A lone arginine stands out among the acidic side chains of this site on an acylphosphatase from Rhizobium, where a helical surface runs beside exposed strands. The binder was a nanobody, numbered sequentially along its chain, as was the target, rather than by an antibody scheme. Every structure and binding change described here was computed, and none was measured.

Target sequence: MGPVTSHLQERMTIIGDLRAASFIPWIRRHAAKLGLSHSISHASSMRIELELSGPEELIDMMEVGCSLGPIDVWVESIERTVMIGETA

Starting nanobody: QVQLVESGGGLVQPGGSLRLSCAASGSTFSINFMGWYRQAPGKQRELVAHITSRGATIYADSVKGRFTISRDNAKNTVYLQMNSLKPEDTAVYYCNEQPRYYEGGTYIYLPKYGSWGQGTQVTVSS

This is the structural model for those sequences.
């Protein structure tokens, strides 16, 4: 039985035509506004991988925001995987 | 096949209210994200509101505080309560279902491959 709380650490992978230079600052601001802990482990014009920690509802909002929000970014897919066994 | 049927549109005076409904069939509604979009004559279709499978909501700035999106998973239905309507809200309103699926421990969200309803007209005019 996994965690019973809605406070999880997840990897979010964003795939598309991302123009990462403008998208990454947007991602950081949006995660901060939602109160999510975040880090970006990979960034390219086609793929951004970030780790998010916080309430699942807020991670849901981040997912939708990334798909809708930034100007001149085309998001094809977003993948979410719960991170189990995180060091520390 | 996913089918989306909107209802509840109509003619209303400024300051009035309407409640739109969107009934979904043929979908895995409980895990999908749902949305309302609108398109006025001569303009591009724009987001009004989104609701996630867990009920978290996102609104366009132009409707915040006036519109409320909600969902009833038991009825496979999403709603848009529109209050304090303005002439600028005049548009065809479309329901959107955005697929999510689960494979190998990963949720995959495909925001560009969603299904659309036929639309319902909202006209705000004195």
């Amino acid at each position: 039985m996994g965690p019973v709380t809605s406070h999880l650490q997840e990897r979010m992978t964003i795939i598309g035509d991302l123009r990462a230079a403008s998208f990454i600052p947007w991602i950081r601001r949006h995660a901060a506004k939602l109160g999510l802990s975040h880090s970006i482990s990979h960034a390219s014009s086609m793929r951004i991988e970030l780790e998010l920690s916080g309430p699942e509802e807020l991670i849901d909002m981040m997912e939708v925001g990334c798909s809708l929000g930034p100007i001149d970014v085309w998001v094809e897919s977003i993948e979410r995987t719960v991170m189990i066994g995180e060091t520390a | 096949q996913v089918q989306l049927v909107e209802s509840g549109g109509g003619l209303v005076q400024p300051g009035g209210s309407l409640r739109l409904s969107c009934a979904a069939s043929g979908s895995t509604f409980s895990i999908n994200f749902m949305g309302w979009y609108r398109q006025a004559p001569g303009k591009q279709r724009e987001l009004v509101a989104h609701i996630t499978s867990r009920g978290a909501t996102i609104y366009a700035d132009s409707v915040k505080g006036r519109f409320t999106i909600s969902r009833d998973n038991a009825k496979n239905t999403v709603y848009l309560q529109m209050n304090s309507l303005k002439p600028e809200d005049t548009a065809v309103y479309y329901c959107n279902e955005q697929p999510r699926y689960y494979e190998g421990g990963t949720y995959i969200y495909l925001p560009k491959y969603g299904s659309w309803g036929q639309g319902t007209q909202v006209t705000v005019s004195s």

At the start, the binder's CDR1 and CDR2 loops faced the target's helical stretch from E56 to L68, while CDR3 reached across to the strand residues W74 to T81. Each mutant was built on the incumbent, the best design so far, and compared with it.

## Mutant 1: positions 53 and 56

S53->T + A56->L appeared highly detrimental to predicted binding. In CDR2, S53 had grazed target D60, and A56 had rested against target E57 and M61. The mutant could not be placed reliably on the target. Both replacements added bulk, so crowding was plausible, but neither could be blamed alone.

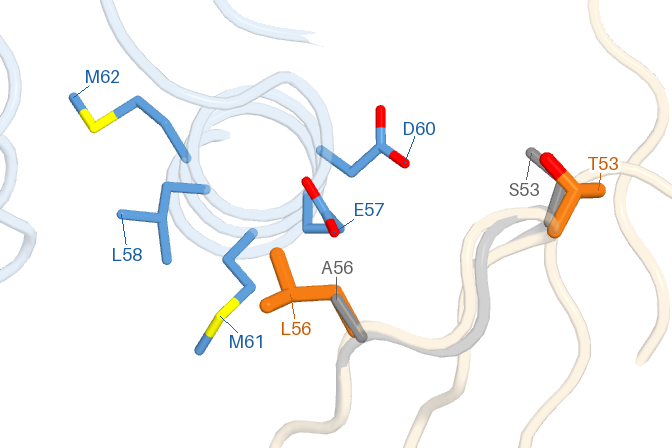
S53->T + A56->L is overlaid on the earlier pose near target E57, D60 and M61, with old side chains gray, new ones orange and target residues blue. Here and below, any dashes link polar atoms that lie close in one sampled model; the discussion ignores those that don't recur across predictions.

## Mutant 2: positions 58 and 105

Carrying I58->F + G105->I, the binder was predicted to be severely impaired in binding. I58 of CDR2 had made a hydrophobic contact with target M61 and V64, while G105 of CDR3 had only brushed target R80 and T81. No dependable complex emerged. The ring may have fitted the helix poorly, or the loop may have needed glycine's flexibility.

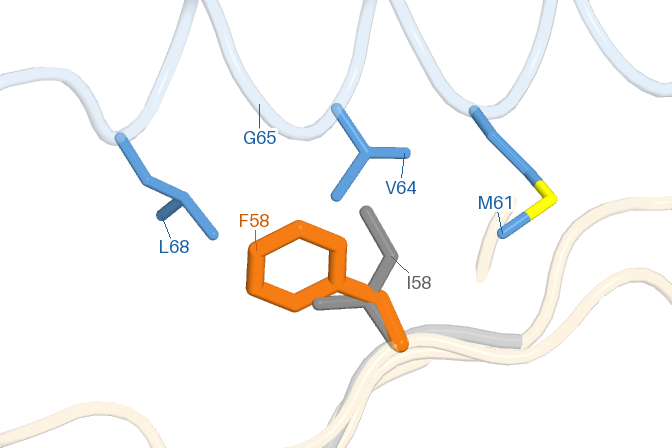
I58->F is shown with target M61, V64 and L68.

## Mutant 3: positions 58 and 107

The I58->Q + Y107->F mutant's predicted affinity decreased sharply. Binder Y107 had held target R80 through a backbone hydrogen bond, which phenylalanine could in principle also make. That cast suspicion on the polar glutamine facing target M61 and V64, although the paired replacements and an uncertain binding position left the cause open.

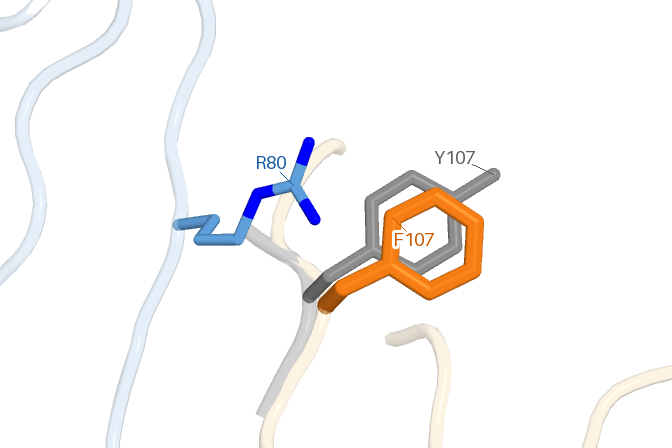
Y107->F is shown beside target R80.

## Mutant 4: position 111

Following P111->R, the binder was predicted to bind more strongly. The CDR3 proline had leaned on target S67. Arginine hydrogen-bonded to the backbone of target S67 and V75, lay against W74 and E76, and formed a main-chain hydrogen bond with E76. Unlike proline, it offered both a backbone NH and a long side chain able to donate hydrogen bonds.

These gains apparently outweighed some nearby losses: binder Y109 gave up its contact with target E63 and its hydrogen bond to S67, and binder K112 left target W74. The mutant became the incumbent.

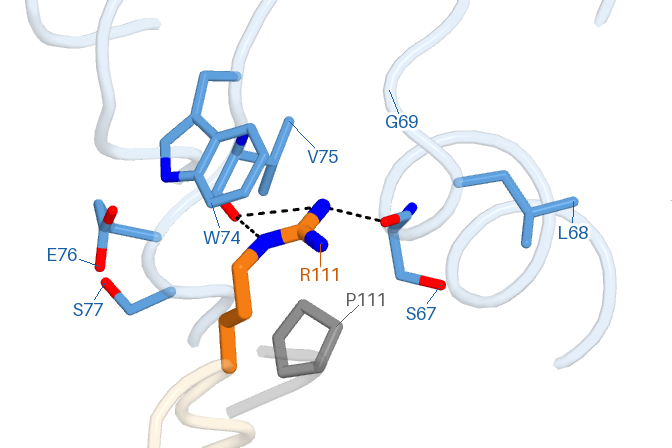
P111->R is shown among target S67, W74, V75 and E76.

## Mutant 5: positions 107 and 110

Y107->M + L110->R yielded a binder expected to grip the target more firmly than the incumbent. Methionine kept the backbone bond to target R80 and also nestled against that residue. Binder L110 had rested on target S77, whereas arginine only skimmed E76 and S77. Its positive charge may have suited this acidic surface, but the two contributions could not be separated. Both replacements were carried forward.

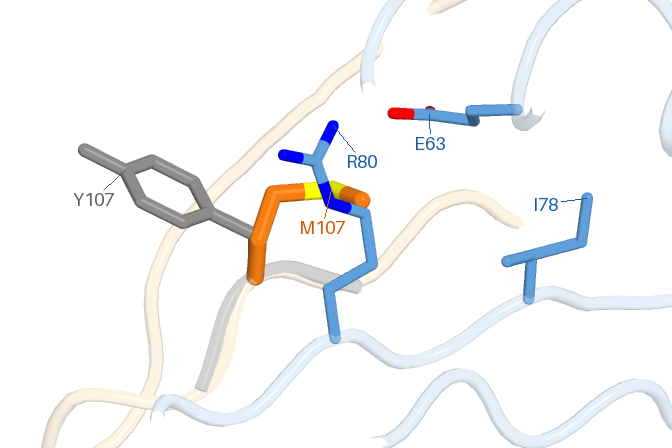
Y107->M is shown with target E63, I78 and R80.

## Mutant 6: position 100

R100->Y appeared very damaging to predicted binding. This CDR3 arginine had formed a salt bridge with target E63, despite lying near the like charge of target R80. With tyrosine, no credible bound arrangement was found. The attraction had probably been worth more than the repulsion cost, though the ring may also have been hard to accommodate.

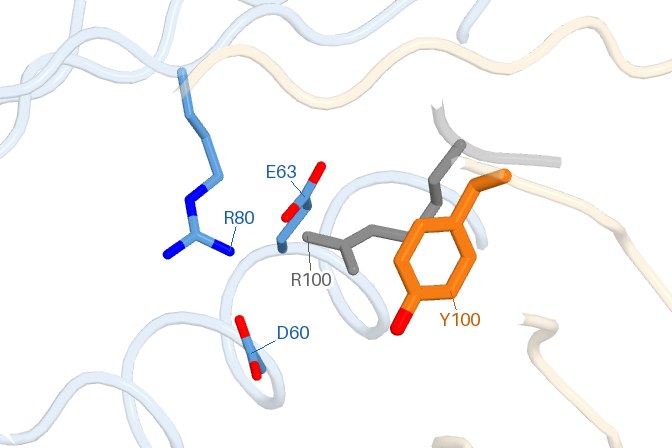
R100->Y is shown near target D60, E63 and R80.

## Mutant 7: position 56

With A56->I, the binder was impaired in modelled binding. In the incumbent, alanine touched target M61; isoleucine reached E57 as well. More contact was therefore no guarantee of improvement. A bulky hydrophobic group beside a carboxylate may have been unwelcome, a reading that also fitted the leucine in mutant 1.

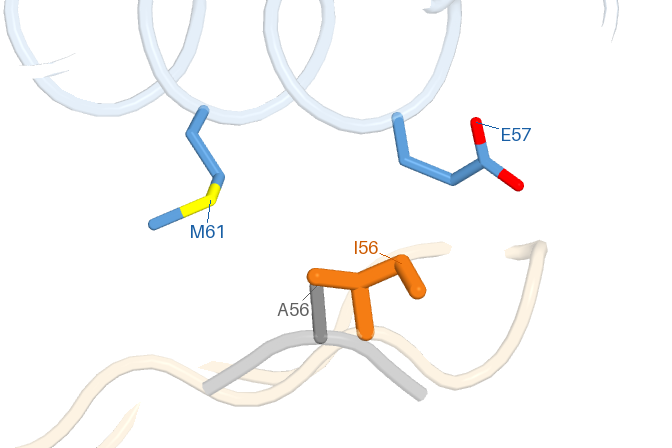
A56->I is shown against target E57 and M61.

## Mutant 8: position 108

The I108->L mutant's computed affinity decreased. Isoleucine in CDR3 had lightly touched target I78 and E79, and leucine settled against E79. These contacts did not explain the loss. One possibility was that isoleucine, which branches close to the backbone, better supported an extended conformation alongside the target strand.

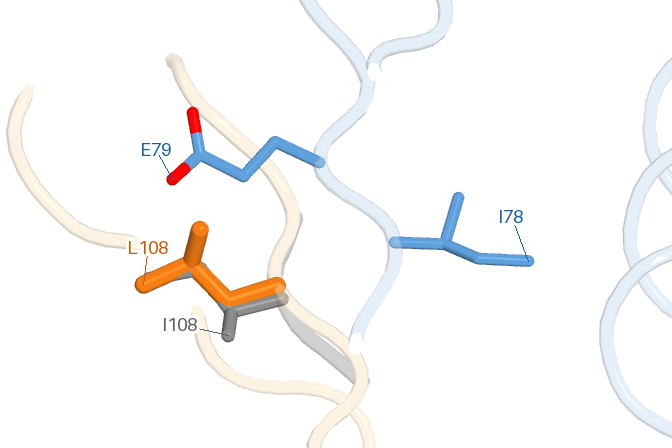
I108->L is shown beside target I78 and E79.

## Mutant 9: position 105

After G105->S, the binder was expected to bind about as strongly as before. Glycine had grazed target R80, and serine made similarly faint contact with R80 and T81. This peripheral position evidently tolerated a small side chain without benefiting from it, so glycine stayed.

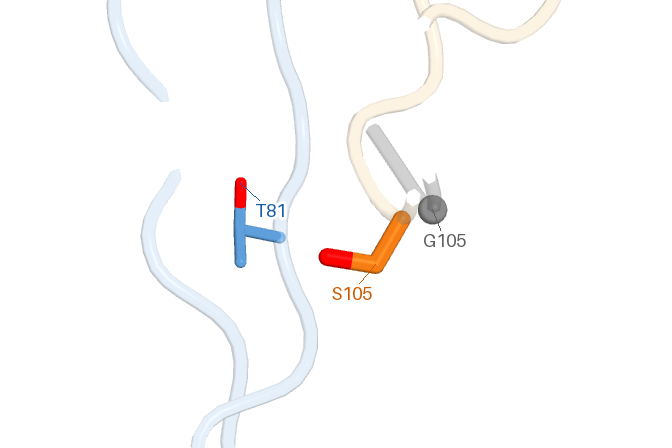
G105->S is shown near target T81.

## Mutant 10: positions 106 and 111

T106->F + R111->L yielded a binder predicted to grip far less firmly. Binder T106 had touched target E79 and hydrogen-bonded to T81, while binder R111 had bonded to the target backbone. Neither new side chain could make such hydrogen bonds. This may have explained why no trustworthy complex was obtained, but the share of each replacement was unknown.

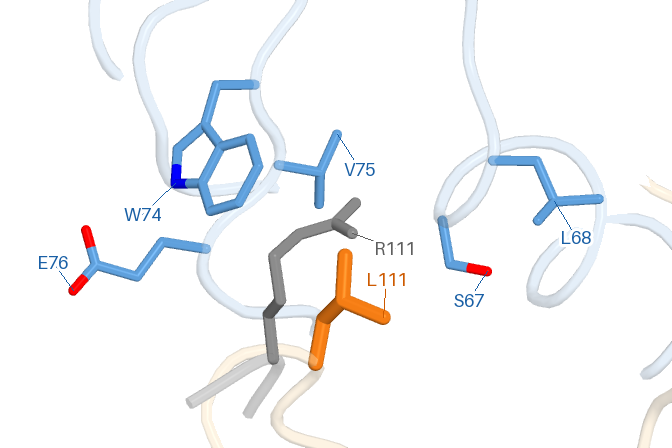
R111->L is shown with target S67, W74, V75 and E76.

## Mutant 11: position 33

F33->M appeared detrimental to computed binding. In the incumbent, the CDR1 phenylalanine covered target D60, E63 and V64. Methionine retained only V64, suggesting that a broad, rigid ring spanned this part of the helix better than a flexible chain.

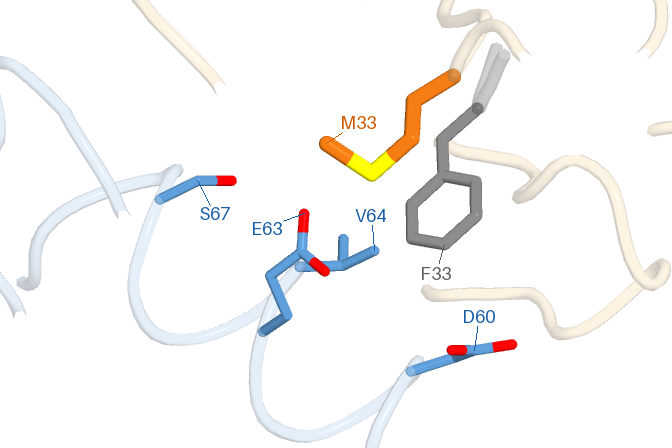
F33->M is shown facing target D60, E63 and V64.

## Mutant 12: position 50

Carrying H50->R, the binder was essentially unchanged in predicted binding. The CDR2 histidine had touched target V64, and arginine extended to L68 too. Elsewhere, binder R100 gained close contact with target E63, while binder I58 lost target M61. The gains and losses may have cancelled, and histidine was retained.

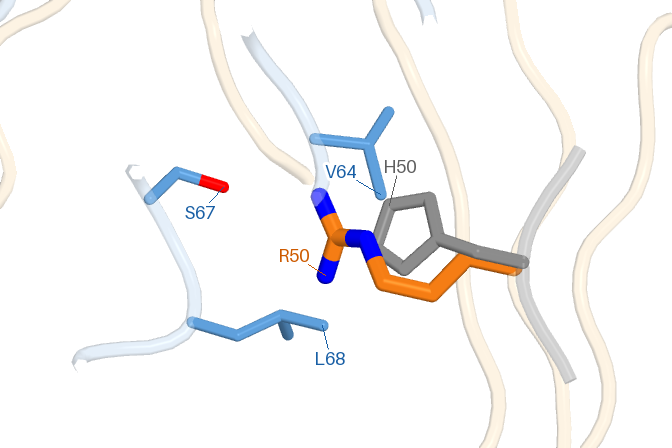
H50->R is shown with target V64, S67 and L68.

## Mutant 13: positions 52 and 98

The T52->Y + Q98->N mutant's modelled affinity decreased. T52 of CDR2 had sat against target D60, which tyrosine scarcely reached. Q98 of CDR3 had hydrogen-bonded to target S67, whereas the shorter asparagine found no stable partner. Binder F33 also slipped from target D60 and E63, and binder R54 lost close contact with target E56. Either replacement could have loosened the fit along the helix.

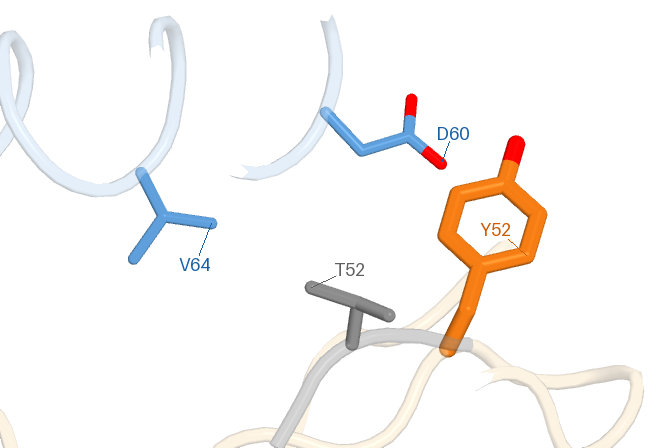
T52->Y is shown near target D60 and V64.

## Mutant 14: positions 33 and 111

Following F33->Y + R111->P, the binder was predicted to bind more strongly. Tyrosine preserved the ring's coverage of target D60, E63 and V64 and added hydrogen bonds to D60, E63 and R80. A hydroxyl, able both to donate and to accept, seemed well matched to this cluster of opposite charges.

Restoring proline surrendered the arginine's backbone bonds and brought back the contact with target S67. Binder Y109 regained its interactions with target E63 and S67, and binder R110 formed a salt bridge with target E76. Meanwhile, the binder lost the contact of Y37 with target L68, the Q98 bond to target S67 and the R100 salt bridge to target E63.

Since arginine had earlier outperformed proline, tyrosine was the likelier source of the gain, though it was not tested alone. This mutant became the incumbent.

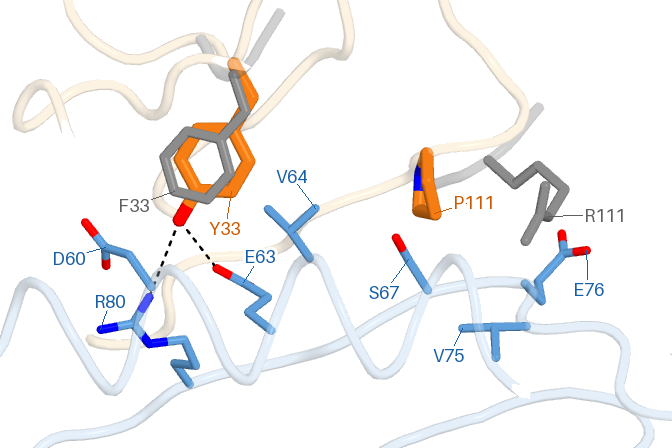
F33->Y + R111->P is shown with target D60, E63, S67, E76 and R80.

## Mutant 15: positions 52 and 113

T52->R + Y113->F yielded a binder expected to hold the target much less firmly. Where threonine had simply touched target D60, arginine formed salt bridges with E56 and D60, and binder R100 recovered its bridge to target E63. However, binder Y33 lost its hydrogen bonds to target D60 and R80, and binder R54 lost close contact with target E56.

In CDR3, Y113 had lain against target E76 and hydrogen-bonded to it; phenylalanine made no lasting contact. The new salt bridges apparently could not compensate for the disrupted hydrogen bonds.

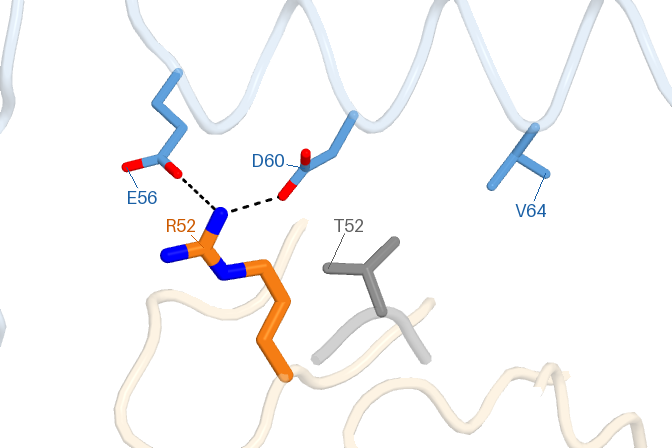
T52->R is shown with target E56, D60 and V64.

## Mutant 16: positions 107 and 109

M107->Y + Y109->N appeared beneficial to predicted binding. The restored tyrosine at 107 kept the backbone bond to target R80. At 109, asparagine gave up the ring's contacts with target S67 and I78, but preserved the backbone bond to I78 and stayed against E63, now hydrogen-bonding to it.

Binder T52 gained a hydrogen bond to target D60, binder Q98 regained its bond to target S67, and binder R100 again bridged to target E63. The smaller residue may have let this polar network settle, although its effect was not isolated. Both replacements were kept.

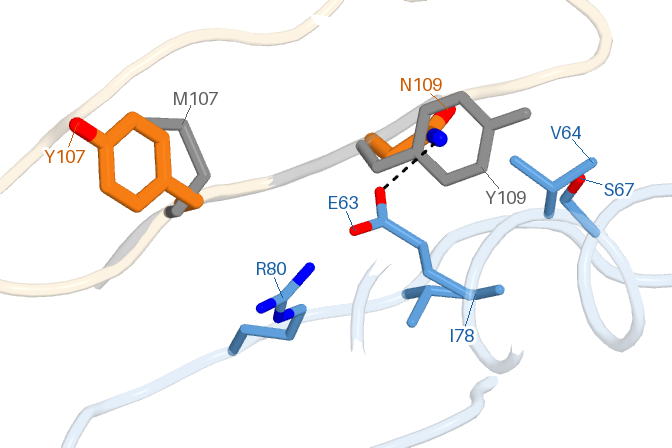
M107->Y + Y109->N is shown with target E63, S67, I78 and R80.

## Mutant 17: positions 33 and 112

With Y33->F + K112->G, the binder was impaired in predicted binding. Phenylalanine still covered target D60, E63 and V64 but lacked the hydroxyl's hydrogen bonds. Binder K112 had lain against target W74, whereas glycine merely brushed V75. Hydrogen bonds from binder T52 to target D60 and from binder Y113 to target E76 also disappeared. The result was consistent with a useful hydroxyl at 33, though losing the lysine could have contributed.

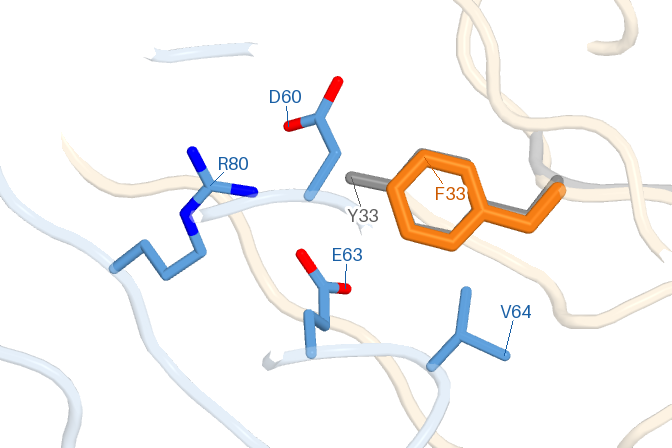
Y33->F is shown with target D60, E63, V64 and R80.

## What the target wanted

Mutant 16 was the best design overall, with a confidently modelled interface and predicted binding far better than at the start. Its net replacements were F33->Y + Y109->N + L110->R, since positions 107 and 111 had returned to their original residues.

Final nanobody: QVQLVESGGGLVQPGGSLRLSCAASGSTFSINYMGWYRQAPGKQRELVAHITSRGATIYADSVKGRFTISRDNAKNTVYLQMNSLKPEDTAVYYCNEQPRYYEGGTYINRPKYGSWGQGTQVTVSS

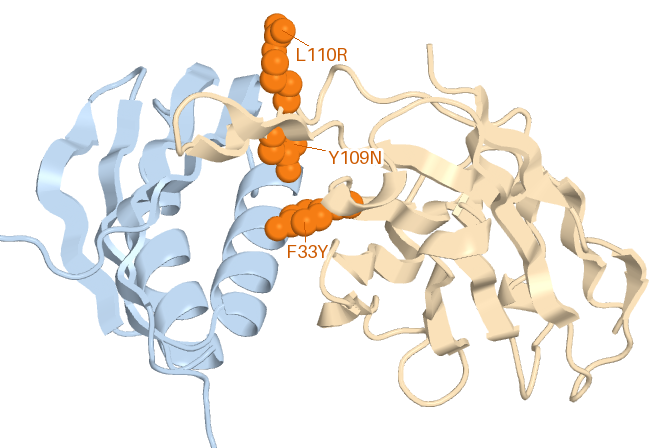
The final complex is shown with the target pale blue, the binder pale orange and the side chains that differ from the start as orange spheres.

Along the helix, the predictions favored a hydroxyl-bearing ring at binder position 33, reaching target D60, E63 and R80. They also favored arginine at 100 and a compact polar residue at 109, both facing target E63. The best design kept small residues at 52 and 56, isoleucine at 58 against target M61 and V64, and glutamine at 98 for target S67. Binder R54, never varied, paired with target E56 and D60.

Along the strands, the favored design used the backbone of binder positions 107 and 109 to bond with target R80 and I78. Binder T106 bonded to target T81, binder R110 and Y113 engaged target E76, and binder K112 rested on target W74. Isoleucine was preferred to leucine at 108, while both arginine and proline at 111 featured in improved designs.

The predictions argued against extra bulk at 52, 56 and 58, and against trading hydrogen-bonding side chains for purely hydrophobic ones, though much of that evidence came from paired replacements. Added contacts or positive charge did not suffice: the favored binder met the target's acidic side chains without displacing the interactions around them.